# Fitting a helical minibinder to a YybH family protein

The target was a bacterial protein of the YybH family, or possibly one domain of it.

Target sequence: MPANEPEQLHRLFEQAFNAGDLEALMELYEPDAALIPQPGVTVEGSDGIREALRWFLDRRGQISLDTTLSLRVGDLAYLSNRWTLTGGTMPDGSPAALGATTAEVARRQDDGSWLYVIDNAWGDQATA

Starting binder sequence: SRDVRILERLLSREEELIKKLAAVETDEEFEEEQMKFQQAALNFDYRAKRAKLEPEVREYLDREFVRLLKLYREVAEEVKSR

Structure prediction before any mutation:
């Protein structure tokens, strides 16, 4: 189901991530979108985003996204959520928990659905 | 290389955070320091898997990373048992 409002991207992301569904996650991004998967790292385009999301899924666990800001101006939306990953794993298999507040831009498509253009998963932390 | 410097900095941060974790006095301090360590370690893992490294450098950095993860687990368990 496509996002009919920008903040629905957070629910769709949560559902796809928790289902381990990489293709559903990829459908939430424009082909030329940018993602910041770690502080100081930017990936662009479908191949880079897919690789980053696969790494994130490899952490396992469950993610929760709580929308904290949805601000629409025309066909653009500035979004933020607080995400938490619980029950995940460190590279050695030991338990991990992660969380941050995002800074995101979404764009309305010709069919009225919304996709990510910029997804900064670490919006409350310095980059570059 | 730039990648090596960043990875070495992250390992140094991990070691510093393990020392801070060993010194916490409250549950709140424990949770805060644990999260910082986990974030630093996961940043290391993400970057190391994508870095172009000479085999000997990769082997050294990987060995240090494994050592610090083991030390972290031992310290975290000891602190929880207090």
């Amino acid at each position: 189901m496509p996002a009919n409002e920008p903040e629905q991207l957070h629910r769709l992301f949560e559902q796809a991530f928790n289902a381990g569904d990489l293709e559903a996650l990829m459908e939430l991004y424009e082909p030329d979108a940018a993602l910041i998967p770690q502080p100081g790292v930017t990936v662009e385009g479908s191949d880079g985003i897919r690789e980053a999301l696969r790494w994130f899924l490899d952490r396992r666990g469950q993610i929760s996204l709580d929308t904290t800001l949805s601000l629409r101006v025309g066909d653009l939306a500035y979004l933020s959520n607080r995400w938490t990953l619980t029950g995940g794993t460190m590279p050695d298999g030991s338990p991990a928990a992660l969380g941050a507040t995002t800074a995101e831009v979404a764009r309305r498509q010709d069919d009225g659905s919304w996709l990510y253009v910029i997804d900064n998963a670490w919006g409350d932390q310095a980059t570059a | 290389s730039r990648d090596v410097r960043i990875l070495e900095r992250l390992l140094s941060r991990e070691e510093e955070l393990i020392k801070k974790l060993a010194a916490v006095e409250t549950d709140e301090e424990f949770e805060e320091e644990q999260m910082k360590f986990q974030q630093a370690a996961l940043n290391f893992d993400y970057r190391a898997k994508r870095a172009k490294l000479e085999p000997e450098v990769r082997e050294y950095l990987d060995r240090e990373f494994v050592r610090l993860l083991k030390l972290y687990r031992e310290v975290a368990e000891e602190v929880k048992s207090r």

The site on the target combined a helical stretch bearing E51, A52, W55 and R59, a loop around P37 to V43, and a strand-and-loop segment from T89 to G99, with W122 and the chain's tail nearby. The binder, 82 residues long, met it mainly through its second helix, with support from its third. All structures and binding outcomes here were computational predictions, not measurements. Each trial applied one or more swaps to the running best.

## Trial 1: R73→T

The predicted effect of R73→T on binding, judged against the starting design, was neutral. R73, on the binder's third helix, had formed a salt bridge with target D92 and rested against S94. The short, uncharged threonine made no lasting contact, so this ion pair apparently contributed little. The running best kept R73.

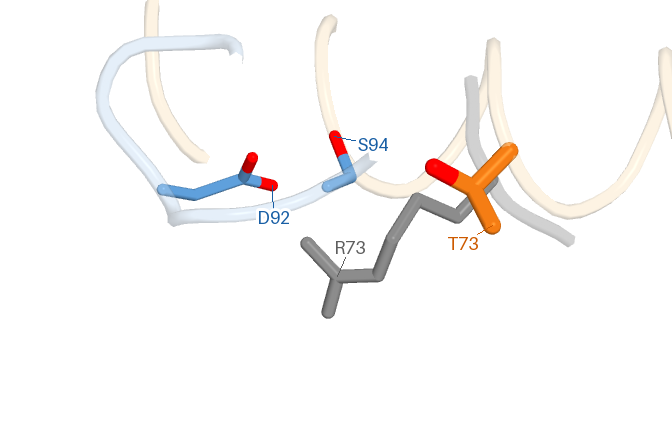
R73→T near target D92 and S94, with the old side chain gray, the new one orange and target residues blue. Dashes in these pictures mark polar contacts in a single prediction; the description keeps to bonds found in a majority of the models.

## Trial 2: L42→F/L69→R

L42→F/L69→R was a clear loser for predicted binding and was dropped. Binder L42, on the second helix, had nestled among target W55, M90, P91 and L98. Phenylalanine kept these neighbors and also reached Q38, F56 and R59, while arginine at binder position 69 lay against target D92 as leucine had. Elsewhere, binder R50 lost its packing on E51, and binder R73 let go of D92 and S94. The larger ring may have disturbed the fit, but neither swap could be blamed alone.

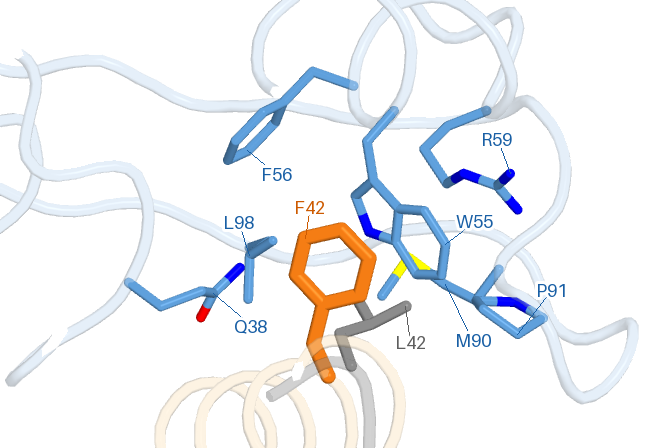
L42→F among target Q38, W55, F56, R59, M90, P91 and L98.

## Trial 3: R50→I/L69→K

The R50→I/L69→K mutant was expected to bind far less avidly than the running best. Binder R50 had lain against target W55 and paired with E51, a charge interaction that isoleucine cannot make. Lysine replaced the leucine beside target D92. The variant could not be placed reliably on the target, leaving each swap's share unclear, and both were discarded.

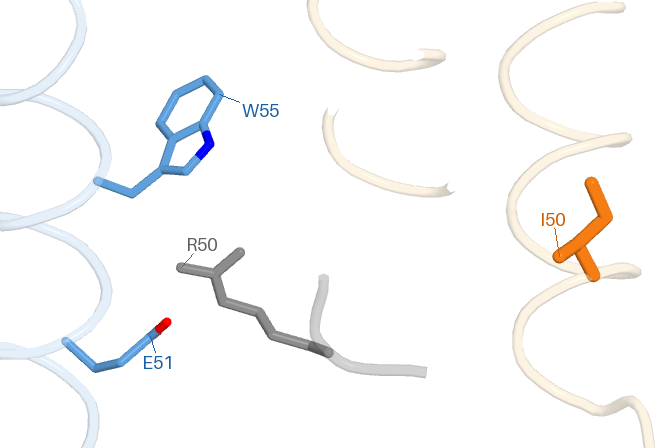
R50→I beside target E51 and W55, with the variant laid onto the earlier pose.

## Trial 4: Q38→L

Q38→L, applied to this binder, yielded a much looser predicted binder and was not kept. Binder Q38, on the second helix, had packed against target M90 and A96 and hydrogen-bonded to the backbone of P95 and A97. No dependable arrangement emerged with leucine, which probably gave up those bonds without offering enough surface in exchange.

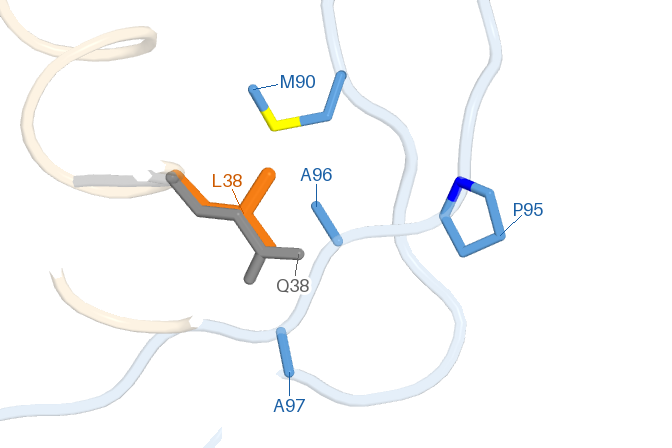
Q38→L near target M90, P95, A96 and A97, superimposed on the earlier pose.

## Trial 5: Y46→I

The Y46→I form was modelled to grip the target far less tightly, so tyrosine stayed. Its ring, on the binder's second helix, had spanned target P37 and Q38 on the loop and A52 and W55 on the helix. The isoleucine variant found no convincing position. A short, branched side chain presumably could not bridge the two walls as the flat ring did.

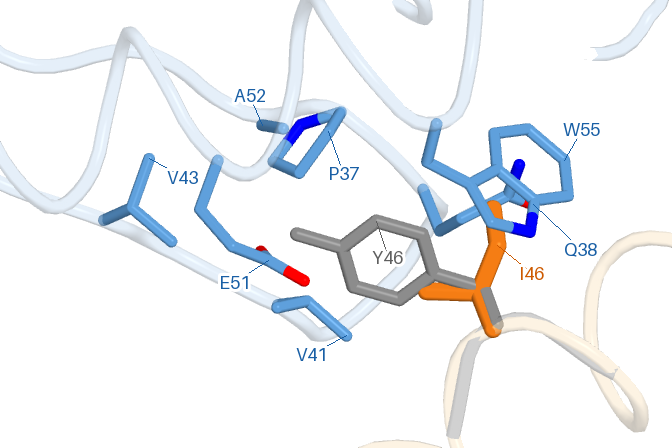
Y46→I near target P37, Q38, A52 and W55, shown on the earlier pose.

## Trial 6: F37→I/D45→T/R50→M

The variant F37→I/D45→T/R50→M suffered a large loss of predicted affinity and was set aside. All three swaps lay on the binder's second helix. F37 had only grazed target M90, but D45 had hydrogen-bonded to W55, paired with R59 and touched P91, while R50 had paired with E51. The new complex was too uncertain to read. Removing the charges that complemented the target's helix was a plausible cause, though not an isolated one.

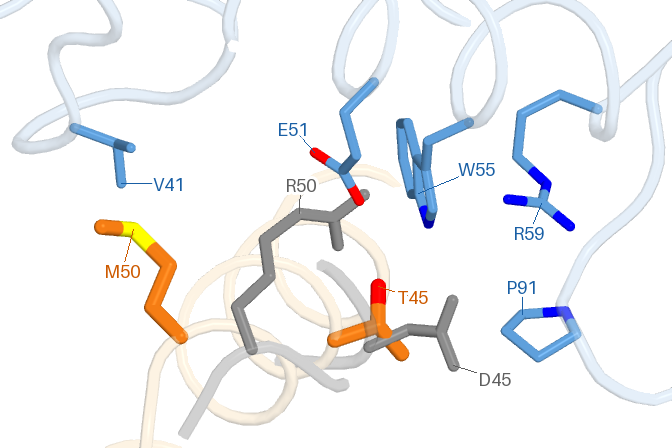
D45→T and R50→M near target E51, W55, R59 and P91, laid onto the earlier pose.

## Trial 7: A41→G/Y46→K

The computed effect of A41→G/Y46→K on binding was a steep reduction, and neither swap was retained. Binder A41 had just brushed target M90, and glycine there could weaken the second helix. Lysine put a flexible, charged chain where Y46 had rested on target P37, Q38, A52 and W55. With no trustworthy pose, the loss of the ring was the likelier explanation, given trial 5.

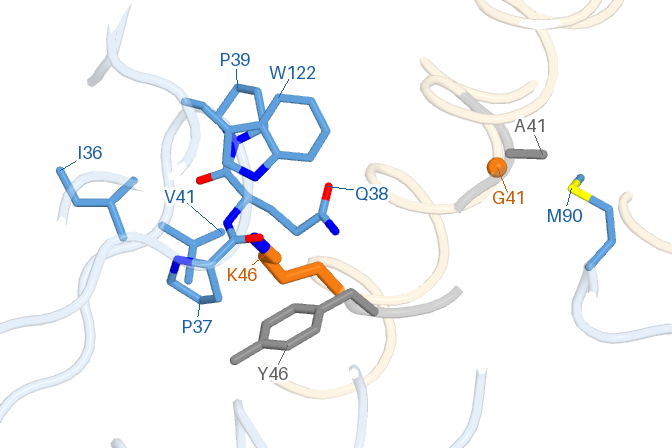
Y46→K and A41→G near target P37, Q38 and M90, overlaid on the earlier pose.

## Trial 8: Y46→W

Y46→W came out a heavy loser for predicted binding, and the running best stood. Tryptophan preserved aromatic character between the target's P37 loop and W55, yet the variant did not dock convincingly. Aromaticity alone was therefore not enough. The space seemed to suit tyrosine's size and shape, and perhaps its hydroxyl.

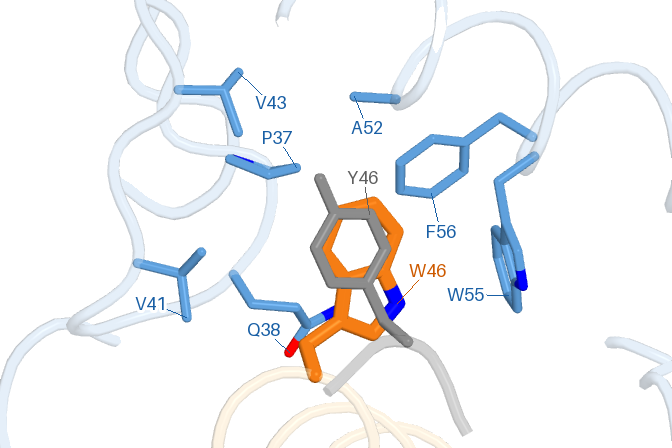
Y46→W among target P37, Q38, V41, V43, A52, W55 and F56.

## Trial 9: L17→A/M35→Q

The L17→A/M35→Q mutant was predicted to bind more avidly, and it became the running best. Position 17, on the binder's first helix, made no sustained target contact before or after. M35, on the second helix, had made none either, but glutamine packed on target L98 and hydrogen-bonded to the backbone of G99. An amide suits exposed backbone in a way methionine cannot, which made this swap the likelier contributor, although it was never tested alone.

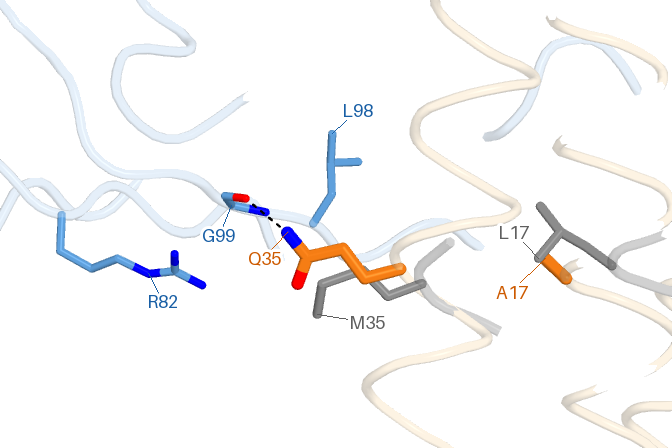
M35→Q and L17→A, with target R82, L98 and G99.

## Trial 10: E32→A/Q38→W/L69→M

E32→A/Q38→W/L69→M yielded a tighter binder in the prediction, and all three swaps were carried forward. Binder position 32 remained out of contact. Tryptophan at 38 surrendered glutamine's backbone hydrogen bonds but lay across target M90, A96 and A97. Methionine at 69 still touched target D92 and now reached M90, and binder Q35 bonded to the backbone of A97.

The hydrogen bonds of position 38 were thus replaceable. A broad ring may have compensated where the smaller leucine of trial 4 could not, but the credit belonged to the set.

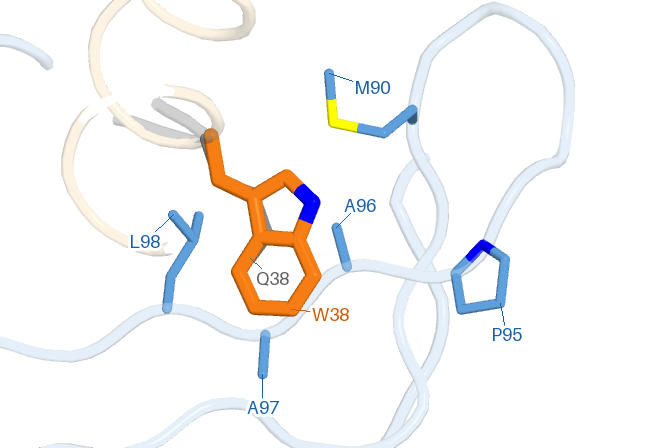
Q38→W near target M90, P95, A96, A97 and L98.

## Trial 11: Q35→I/A41→Y/Y46→W

The Q35→I/A41→Y/Y46→W form was predicted to hold the target far less tightly and was rejected. Isoleucine removed the amide that bonded to target A97, and tyrosine added bulk beside M90. Tryptophan replaced binder Y46, which in this running best also hydrogen-bonded to target E51. No reliable complex resulted. Y46→W had been damaging alone, so little could be learned about the other swaps.

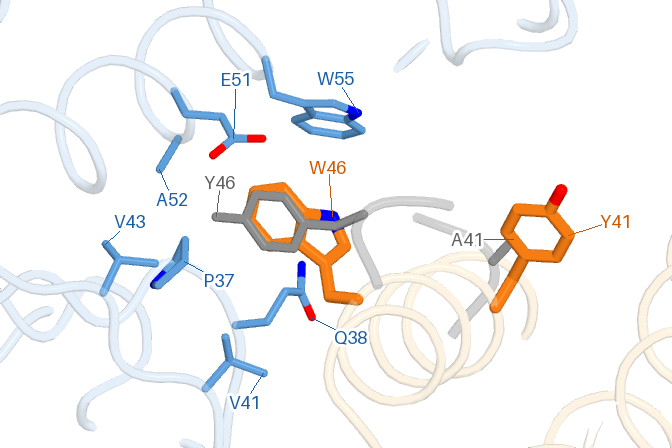
Y46→W and A41→Y, with target P37, Q38, E51, A52 and W55.

## Trial 12: F37→L/A41→L/Y46→F

For F37→L/A41→L/Y46→F, predicted affinity fell sharply, and the running best was unchanged. Binder L37 lost touch with target M90, whereas L41 packed on it. F46 kept tyrosine's packing partners and added target V41 but, lacking a hydroxyl, could not bond to E51. The binder shifted, breaking the hydrogen bonds from its Q35 and R47 to the backbone of target A97 and P39. Either the missing hydroxyl or the repacking around M90 could have caused the move.

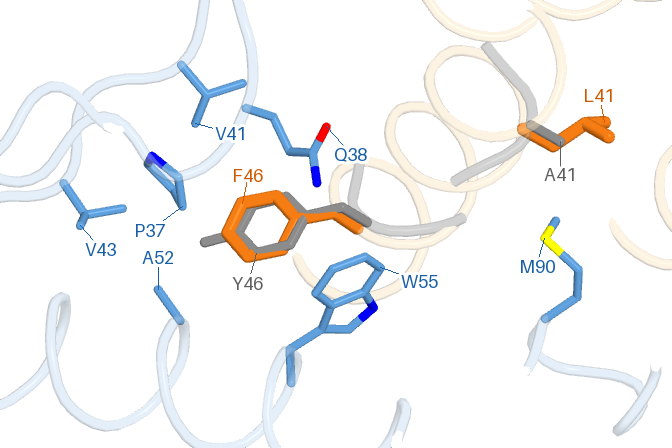
Y46→F and A41→L, with target P37, Q38, V41, A52, W55 and M90.

## Trial 13: Q35→G/R73→Y

The effect of Q35→G/R73→Y on modelled binding was a large reduction, and both swaps were dropped. Binder R73 by now made only glancing contact with target D92. Glycine removed the side chain that bonded to target A97 and may also have loosened the second helix. The variant had no well-defined pose, so harm from the bulky tyrosine could not be excluded.

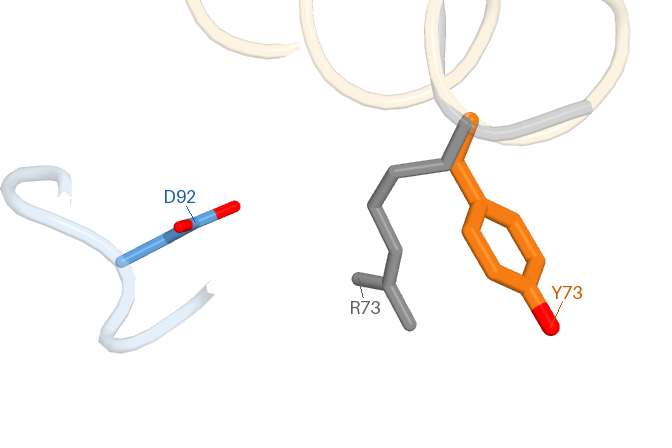
R73→Y beside target D92, with the variant placed on the earlier pose.

## Trial 14: F37→Y

F37→Y was a winner for predicted binding and became the running best. Where phenylalanine had skimmed target M90, tyrosine packed against it, and binder A41 settled onto M90 as well. As a lone swap, it could take the credit. The hydroxyl showed no hydrogen bond to the target, so the benefit probably came from closer seating around the methionine.

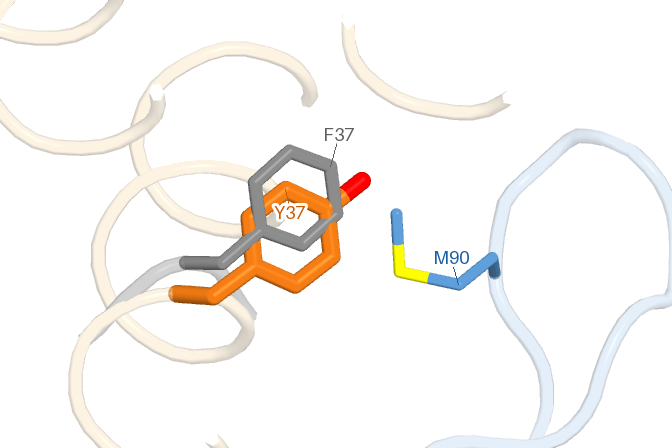
F37→Y beside target M90.

## Trial 15: R9→H/L42→I

The R9→H/L42→I mutant was expected to bind much less avidly and was not adopted. R9, on the binder's first helix, had hydrogen-bonded to the backbone of A128 at the target's tail. L42 had sat among target W55, M90 and L98. The variant's placement was uncertain. Isoleucine branches closer to the backbone than leucine and may have fitted that hollow poorly, but the swaps were not separated.

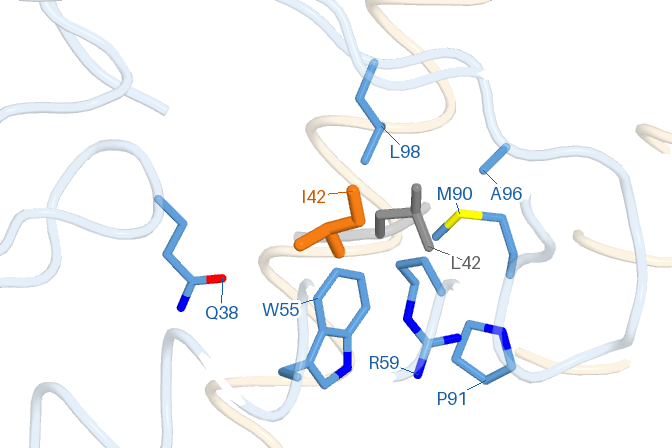
L42→I among target Q38, W55, R59, M90, P91, A96 and L98.

## Trial 16: S12→A

S12→A yielded a predicted binder about equivalent to the running best, which kept its serine. Neither residue at this first-helix position made steady contact with the target, and alanine's greater preference for helices brought no evident benefit.

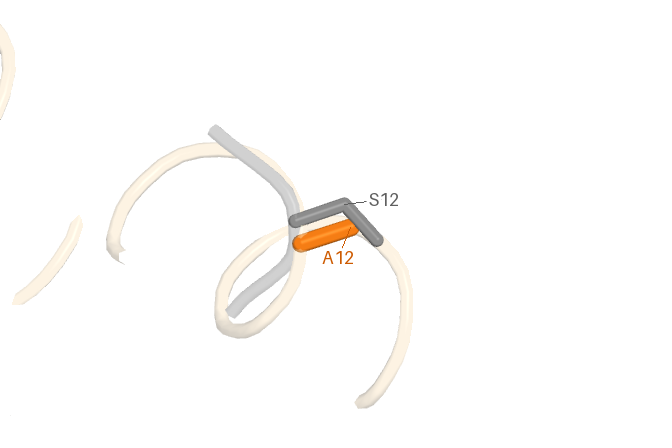
S12→A, with no target residue close enough to be drawn.

## Trial 17: L42→Q

The L42→Q form was computed to grip far less tightly, so leucine remained. No credible pose was found. Glutamine would have put a polar amide among the largely nonpolar side chains of target W55, M90 and L98, probably shedding water without finding a partner. Since the phenylalanine and isoleucine variants had also fared badly, albeit with other swaps, shape may have mattered along with hydrophobicity.

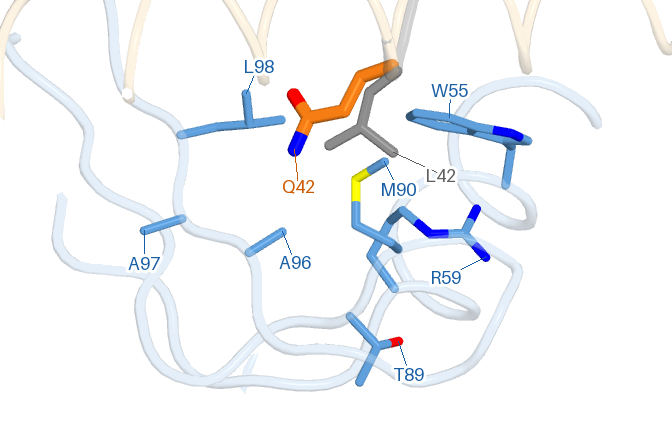
L42→Q near target W55, M90 and L98, superimposed on the earlier pose.

## Trial 18: R9→S

The variant R9→S was roughly level in predicted affinity and was not carried forward. Serine lost the hydrogen bond to target A128. Binder R13 also stopped packing on A128, and binder Q35 lost its bond to A97. These contacts appeared dispensable here, which pointed toward L42→I as the main trouble in trial 15.

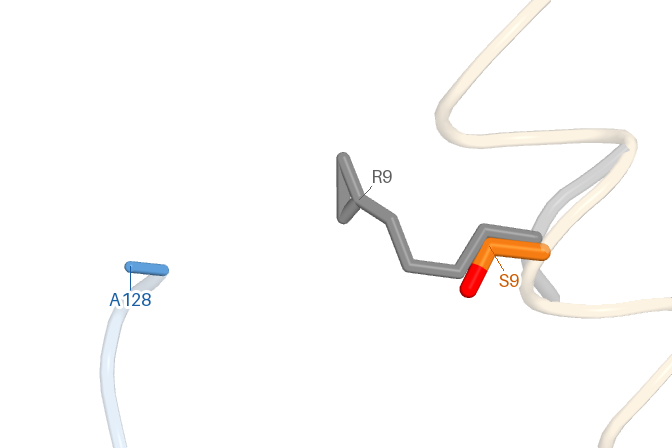
R9→S near target A128.

## Trial 19: R9→S/D27→E/D62→L

The predicted effect of R9→S/D27→E/D62→L on binding was a major reduction, and the swaps were discarded. Binder S9 lost the bond to target A128, and position 27 stayed out of contact. D62, on the third helix, had been clear of the target, but leucine there packed on target L76 and V105, outside the original site, in a different pose. Because R9→S was neutral alone, the new hydrophobic patch may have encouraged a poorer way of docking, though D27→E was not ruled out.

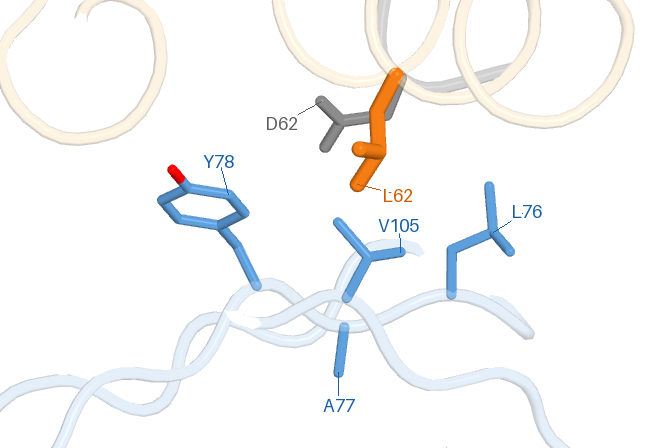
D62→L near target L76, A77, Y78 and V105, with the old binder laid onto the new pose.

## The resulting design

The best design overall came from trial 14 and carried L17→A/E32→A/M35→Q/F37→Y/Q38→W/L69→M. Its predicted binding was far better than that of the starting design, and its interface was modelled with confidence.

Final binder sequence: SRDVRILERLLSREEEAIKKLAAVETDEEFEAEQQKYWQAALNFDYRAKRAKLEPEVREYLDREFVRLMKLYREVAEEVKSR

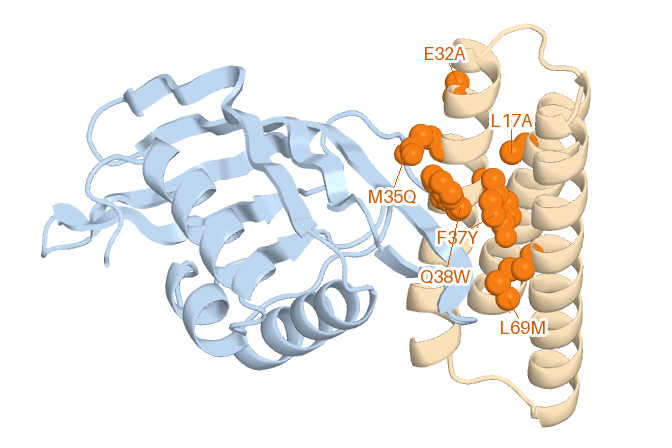
The final complex, with the target pale blue, the binder pale orange and side chains that differ from the start as orange spheres.

## What this target wants from a binder

The predictions favored an interface carried by the binder's second helix, with leucine at 42 against target W55, M90 and L98, and tyrosine at 46 between the P37 loop and W55. Every variant that altered either position fared much worse, including single swaps to glutamine at 42 and to isoleucine or tryptophan at 46.

Around target M90, they favored close packing from binder Y37, W38, A41 and M69, although only the gain from Y37 was isolated. Polar residues lined this core: binder Q35 and R47 at exposed target backbone, D45 by W55, and R50 opposite E51. Variants replacing Q35, D45 or R50 did poorly, always with other swaps present. Binder positions 9, 12 and 73 each tolerated a smaller residue.

The predictions argued against resizing the side chains at 42 and 46, burying an amide at 42, or placing leucine at 38. More tentatively, they disfavored glycine in the second helix, stripping the charges that faced the target's helix, and adding hydrophobic surface away from the site.